# Designing a nanobody against PhnA

The target is the PhnA protein from Gammaproteobacteria.

Target sequence: MSKAREKHAERLEALSLLGKDLTRRSRAHCELCDAHGIKLAPYEVKPAQEAPDIEHTVFACEFCIGQLLKPKTFSTDHWRCLNTSVWSEIAPVQIVAVRVLKHLAVNVEWAADLYDQLYIAPEIAQRIDQGEM

Starting nanobody, numbered sequentially rather than by an antibody scheme: QVQLVESGGGLVQAGGSLRLSCAASGLTIIFHTMGWFRQAPGKEREFVAAISISGKTQYADSVKGRFTISRDNSKNTQYLQMNSLKPEDTAVYYCAATNGPRVRLSEDYAYWGQGTQVTVSS

Co-folded model of the target and the binder:
Amino acid sequence: MSKAREKHAERLEALSLLGKDLTRRSRAHCELCDAHGIKLAPYEVKPAQEAPDIEHTVFACEFCIGQLLKPKTFSTDHWRCLNTSVWSEIAPVQIVAVRVLKHLAVNVEWAADLYDQLYIAPEIAQRIDQGEM
Amino acid sequence: QVQLVESGGGLVQAGGSLRLSCAASGLTIIFHTMGWFRQAPGKEREFVAAISISGKTQYADSVKGRFTISRDNSKNTQYLQMNSLKPEDTAVYYCAATNGPRVRLSEDYAYWGQGTQVTVSS
Repeated sequence: MSKAREKHAERLEALSLLGKDLTRRSRAHCELCDAHGIKLAPYEVKPAQEAPDIEHTVFACEFCIGQLLKPKTFSTDHWRCLNTSVWSEIAPVQIVAVRVLKHLAVNVEWAADLYDQLYIAPEIAQRIDQGEM
Repeated sequence: QVQLVESGGGLVQAGGSLRLSCAASGLTIIFHTMGWFRQAPGKEREFVAAISISGKTQYADSVKGRFTISRDNSKNTQYLQMNSLKPEDTAVYYCAATNGPRVRLSEDYAYWGQGTQVTVSS
């Protein structure tokens, strides 16, 4: 129990050290919904890497992160932002955006239509398959 | 590790029916476009049917009205119901899955089963 807490604290510290680079990359906007002027936090893209790194991390607002942690609570209207973020040239952002889109596409028509328009590079498609959120 | 396993193939007389199954493991079929392709000896692999994430279906012209693709999400399994079979339906049938939205091109499918033989005799 105390070793698990120690590992968790070390990981949170390592994630916080990415903050400067994530702020620069994102230009201080949520990389999923483009919200600005609000607090952003790192979200690690599954599967977890041995250590946090920027190529497996998204910088996102509290609302997006809360949604990602509870996919059954997805707000359909909020995720209209996927019309932009699924095209992101930032690999971890595109991966998370497409994972969200696939979950919505099961029952949401605009999401299914958007998904039908995508071309996804093979290496990104493989990474998308390595986790569901 | 993704695995797609076909079953239900066999020998059937013209006019008969078969139901193919494809059980998936290592992926969740409702989050993928699932497809069926077939390849007869000496011919290129050709598209048969696909079912998208939203449940929309597409069929090759040669099988429309005779074949029906479906899925059972609780069993993580897709099916191909083949009715009114003809000798020209003789082929190895392959289950496939893709993350992409294009459904008719075999090169867009990332995961493939080993295939099941369907033979339709006169």

All structures and binding outcomes here come from computation, not measurement.

## Thr28→Leu, Pro101→Tyr, Tyr111→Pro

The binder's Thr28, in CDR1, hydrogen-bonds to target Glu132. In CDR3, Pro101 rests on target Asp116 and Leu118, and Tyr111 hydrogen-bonds to target Asp129. Would you expect these mutations to loosen the hold?

Prediction: Yes, greatly, and no reliable pose emerges. Losing two hydroxyls that bond to acidic residues may contribute. The starting design remains the incumbent.

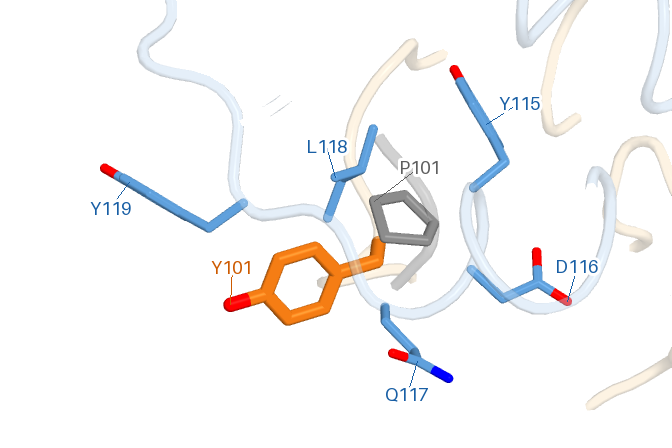
Pro101→Tyr near target Tyr115, Asp116 and Leu118, with the old side chain gray, the new one orange and target residues blue. Throughout, dashed lines are the polar contacts of just the one model drawn; the text counts only contacts that most of the models share.

## Ile30→Leu, Asn99→Gly, Pro101→Gln

Besides Pro101, this design changes CDR1's Ile30, which grazes target Val106, and CDR3's Asn99, which hydrogen-bonds to target Lys102, Tyr115, Ala125 and Asp129. Where does it land relative to the incumbent?

Prediction: Below it, with an uncertain pose. Glycine has no side chain to bond with, and losing proline may also loosen the loop.

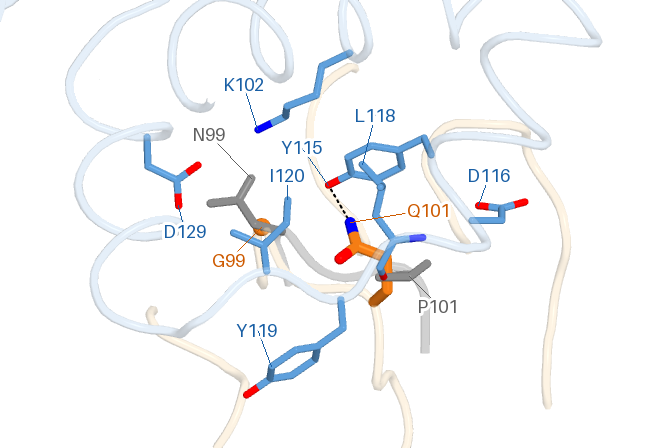
Pro101→Gln and Asn99→Gly near target Lys102, Tyr115, Asp116 and Asp129.

## Gly100→Gln

Gly100, in CDR3, only brushes target Tyr115. Is this design worth synthesizing for tighter binding?

Prediction: Yes, it looks far better and becomes the incumbent. Gln100 packs against target Ile120 and hydrogen-bonds to its backbone. Binder Asn99 now leans on target Ala125 and keeps only its bond to Asp129. Reaching the target's loop apparently outweighs the bonds given up.

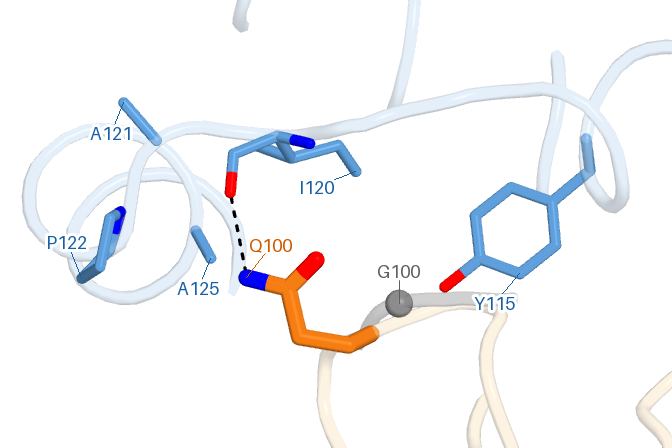
Gly100→Gln near target Tyr115, Ile120 and Ala125.

## Ile30→Leu, Phe31→Tyr, Pro101→Gly

Binder Ile30 skims target Val106, while Phe31 lies against target Lys102, His103, Val106 and Glu132. Pro101 covers target Tyr115, Asp116 and Leu118. Are these mutations likely to strengthen binding?

Prediction: No, they are probably neutral, so the incumbent stays. Leu30 packs against target Val106, and Tyr31 keeps phenylalanine's contacts. Gly101 trades packing for a backbone hydrogen bond with target Leu118, and binder Asn99 regains bonds to target Lys102 and Ala125. Gains and losses may cancel.

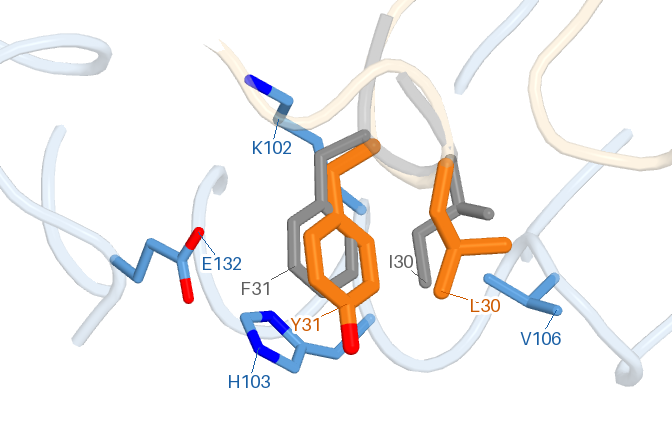
Phe31→Tyr and Ile30→Leu near target Lys102, His103, Val106 and Glu132.

## Ile30→Phe, Phe31→Gly, Pro101→Leu

The same binder residues change: Ile30 and Phe31 by the target's Lys102–Val106 helix, and Pro101 by target Asp116. Would you expect a looser hold?

Prediction: Yes, much looser, with no dependable pose. Glycine removes a broad packing surface at position 31, though either accompanying mutation could also be responsible.

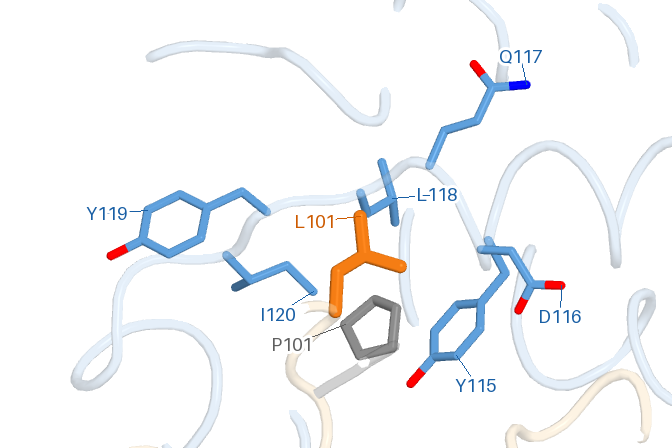
Pro101→Leu near target Tyr115, Asp116 and Leu118.

## Ile53→Phe, Gln100→Trp, Pro101→Thr

CDR2's Ile53 nestles among target Lys102, Ala105, Val106 and Tyr115. Binder Gln100 holds target Ile120, and Pro101 meets target Leu118. Where does this design land?

Prediction: Far below the incumbent, without a trustworthy pose. The aromatic rings may be too bulky, and tryptophan lacks glutamine's amide.

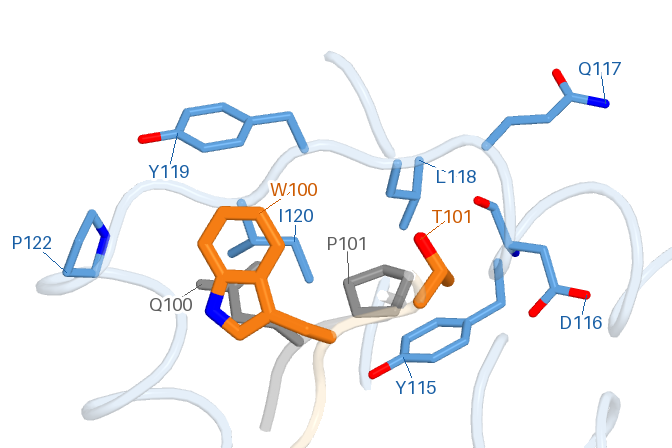
Pro101→Thr and Gln100→Trp, laid onto the earlier design's pose, near target Asp116, Leu118 and Ile120.

## Phe31→Leu, Ser54→Gly, Asn99→Arg

Binder Phe31 packs around target His103. Ser54, in CDR2, lightly touches target Ala105, Val106 and Ala112, and Asn99 contacts target Ala125 and Asp129. Is this design worth making?

Prediction: Yes, it likely binds better, and it becomes the incumbent. Arg99 lies along target Ala125 and Gln126 and forms a salt bridge with Asp129. Leu31 keeps a backbone bond to target Lys102 and packing on His103 and Glu132, while binder Ile30 settles onto target Val106. Gly54 remains peripheral. The charge pair is a plausible cause, but it is not tested alone.

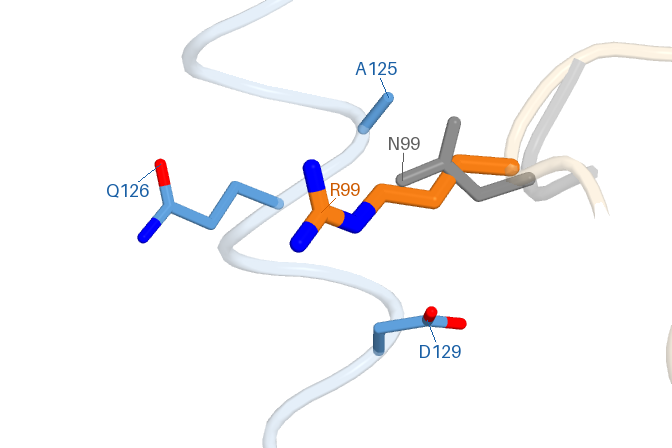
Asn99→Arg near target Ala125, Gln126 and Asp129.

## Ile30→Val, Ile53→Phe, Pro101→Asn

Binder Ile30 and Ile53 both press on target Val106, and Pro101 sits against target Tyr115, Asp116 and Leu118. Is stronger binding likely?

Prediction: No, it is probably much weaker, and the pose is unresolved. Both designs with Phe53 fare badly, hinting at limited room, but both also replace Pro101.

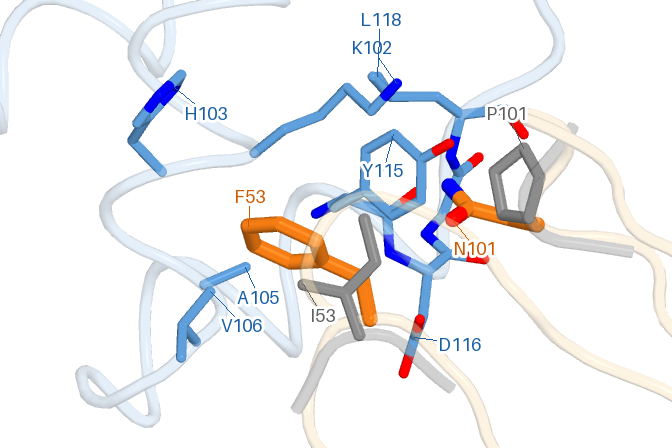
Ile53→Phe and Pro101→Asn, laid onto the earlier design's pose, near target Ala105, Val106, Tyr115 and Asp116.

## Gly54→Pro

Binder Gly54 makes glancing contact with target Ala105, Val106 and Ala112. Would you expect proline to loosen the hold?

Prediction: Yes, sharply. Pro54 packs against target Ala112, but binder Lys56 loses its salt bridge to target Asp113. Serine and glycine both allow that bridge, so proline's constrained backbone may distort CDR2.

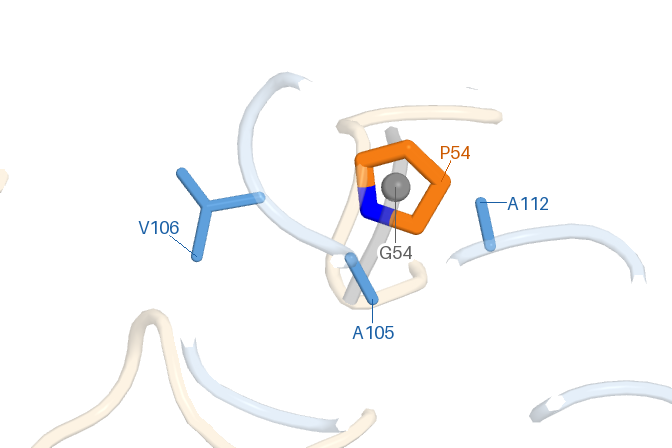
Gly54→Pro near target Ala105, Val106 and Ala112.

## Ser52→Arg, Val103→Thr, Ser106→Glu

Ser52, in CDR2, just reaches target Asp116. The binder's Val103 and Ser106, in CDR3, have no lasting target contact. Where does this design land?

Prediction: Above the incumbent, which it replaces. Arg52 forms a salt bridge with target Asp116, and binder Arg102 gains a hydrogen bond to that residue's backbone. Thr103 and Glu106 still make no steady contact. Arginine's reach and charge probably help, although indirect effects of the other mutations remain possible.

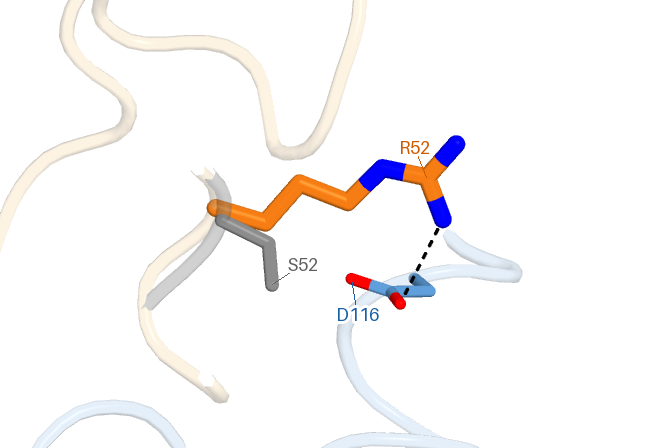
Ser52→Arg near target Asp116.

## Arg52→Asn, Gln100→Asn, Thr103→Ile

Binder Arg52 pairs with target Asp116, Gln100 contacts target Tyr119 and Ile120, and Thr103 has no steady partner. Is this design worth synthesizing?

Prediction: No, it probably binds far worse, and no convincing pose appears. Asn52 cannot form a salt bridge, and Asn100 may be too short to reach the target's Ile120 backbone.

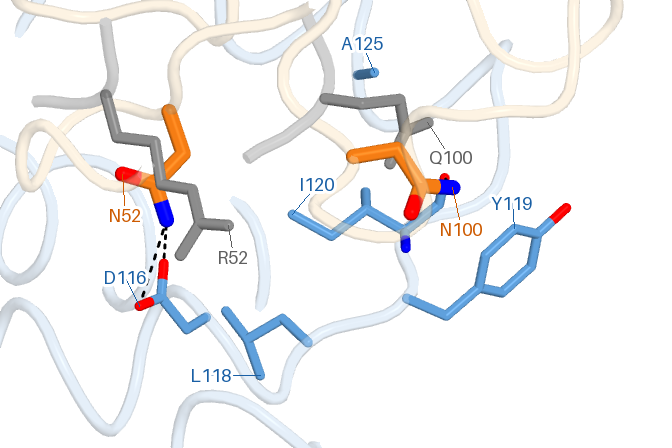
Gln100→Asn and Arg52→Asn near target Asp116, Tyr119 and Ile120.

## Arg99→Ser, Thr103→Ile, Asp108→Asn

Binder Arg99 runs along target Ala125 and Gln126 to Asp129. Thr103 and Asp108, also in CDR3, lack steady target contacts. Are these mutations likely to strengthen binding?

Prediction: No, they probably weaken it greatly. Ser99 hydrogen-bonds to target Lys102, Tyr115 and Asp129, while Ile103 and Asn108 find no partners. Binder His32 loses packing on target Asp129, Gln100 loses target Tyr119, and Arg102 loses target Asp116. The new bonds seem a poor exchange for these contacts and arginine's salt bridge.

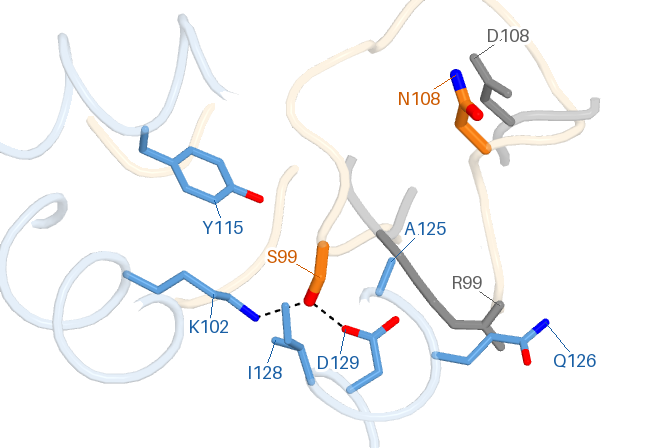
Arg99→Ser and Asp108→Asn, shown with target Lys102, Tyr115, Ala125 and Asp129.

## Met34→Leu, Gly54→Ser, Gln100→Asn

CDR1's Met34 has no persistent target contact. Binder Gly54 brushes target Ala105 and Ala112, and Gln100 bonds to target Ile120. Would you expect the hold to loosen?

Prediction: Yes, considerably, with no reliable pose. Earlier incumbents tolerate Ser54, so suspicion falls on the shorter amide at position 100, though Leu34 could disturb the fold.

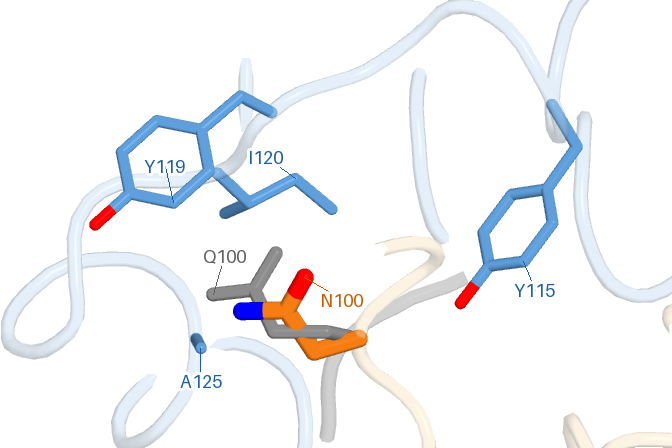
Gln100→Asn near target Tyr115, Tyr119 and Ile120.

## Gln100→Glu, Pro101→Arg, Arg102→Tyr

Binder Gln100 and Pro101 together cover target Tyr115, Asp116 and the Leu118–Ile120 loop, while Arg102 bonds to the backbone of target Asp116. Where does this design land?

Prediction: Far below the incumbent. Arg101 hydrogen-bonds to the backbone of target Asp116 and Leu118, but Glu100 only grazes target Tyr115 and Ile120, and Tyr102 has no steady contact. Unlike glutamine, charged glutamate has no side-chain hydrogen to donate, which may explain the lost bond to Ile120.

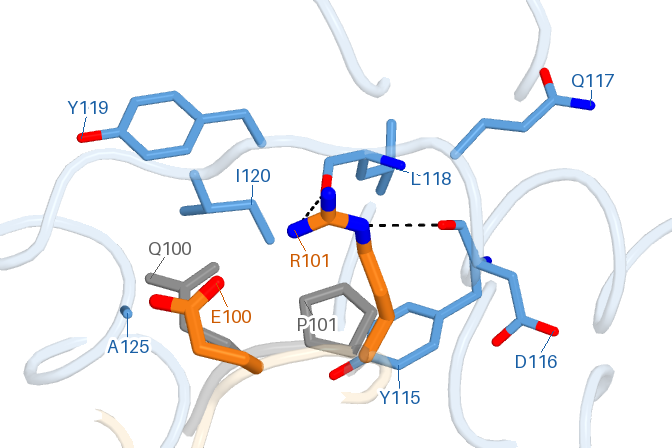
Pro101→Arg and Gln100→Glu near target Tyr115, Asp116, Leu118 and Ile120.

## Pro101→Lys

Binder Pro101 fits against target Tyr115, Asp116, Leu118 and Ile120. Is the lysine design worth making?

Prediction: No, it probably binds far worse, and its pose is uncertain. A nearby aspartate does not guarantee a useful charge pair. Since glycine is tolerated in one combination, this spot may need compactness more than rigidity.

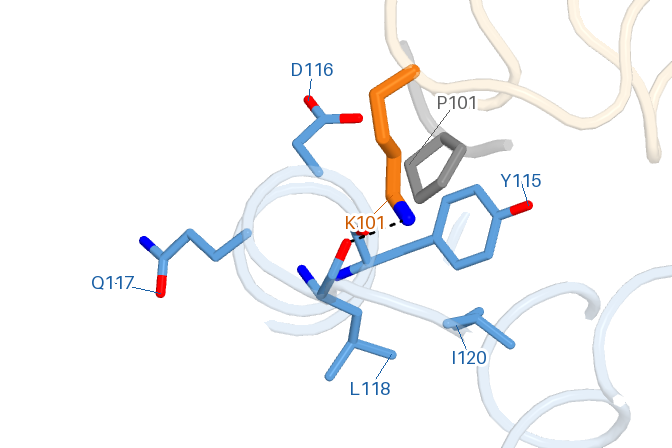
Pro101→Lys near target Tyr115, Asp116, Leu118 and Ile120.

## What the target wants

The best design carries Phe31→Leu, Ser52→Arg, Ser54→Gly, Asn99→Arg, Gly100→Gln, Val103→Thr and Ser106→Glu. It is predicted to bind far better than the start, with a confidently modelled interface.

Its sequence: QVQLVESGGGLVQAGGSLRLSCAASGLTIILHTMGWFRQAPGKEREFVAAIRIGGKTQYADSVKGRFTISRDNSKNTQYLQMNSLKPEDTAVYYCAATRQPRTRLEEDYAYWGQGTQVTVSS

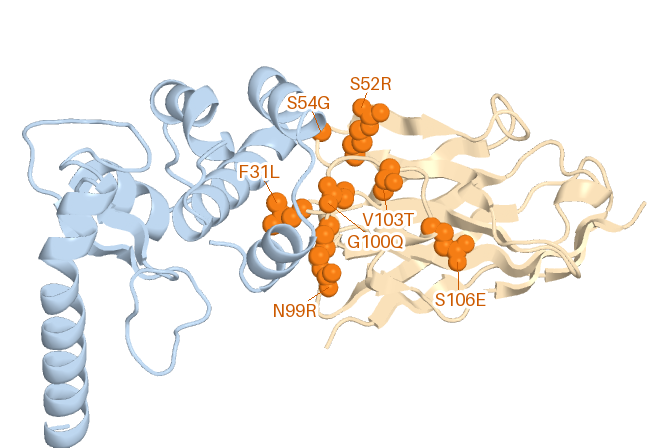
The final complex, with the target pale blue, the binder pale orange and side chains that differ from the start as orange spheres.

The predictions favor long, positive binder side chains facing the target's aspartates: Arg52 at Asp116, Lys56 at Asp113 and Arg99 at Asp129. Binder His32 and Tyr111 add hydrogen bonds to target Asp129, Thr28 bonds to target Glu132, and Arg102 to the backbone of target Asp116.

They also favor moderately sized hydrophobic residues, binder Ile30, Leu31 and Ile53, against the target's Lys102–Val106 helix, although aromatics also fit at position 31. The target's Leu118–Ile120 loop appears to want a compact residue at binder position 101 and glutamine's long, neutral amide at position 100, the only gain shown by a lone mutation.

The clearest things to avoid are proline at binder position 54 and lysine at 101. Designs that shorten Arg52 or Arg99, replace Gln100, strip the side chain from position 31 or put phenylalanine at 53 are also predicted to fare poorly, though each carries other mutations that may share the blame.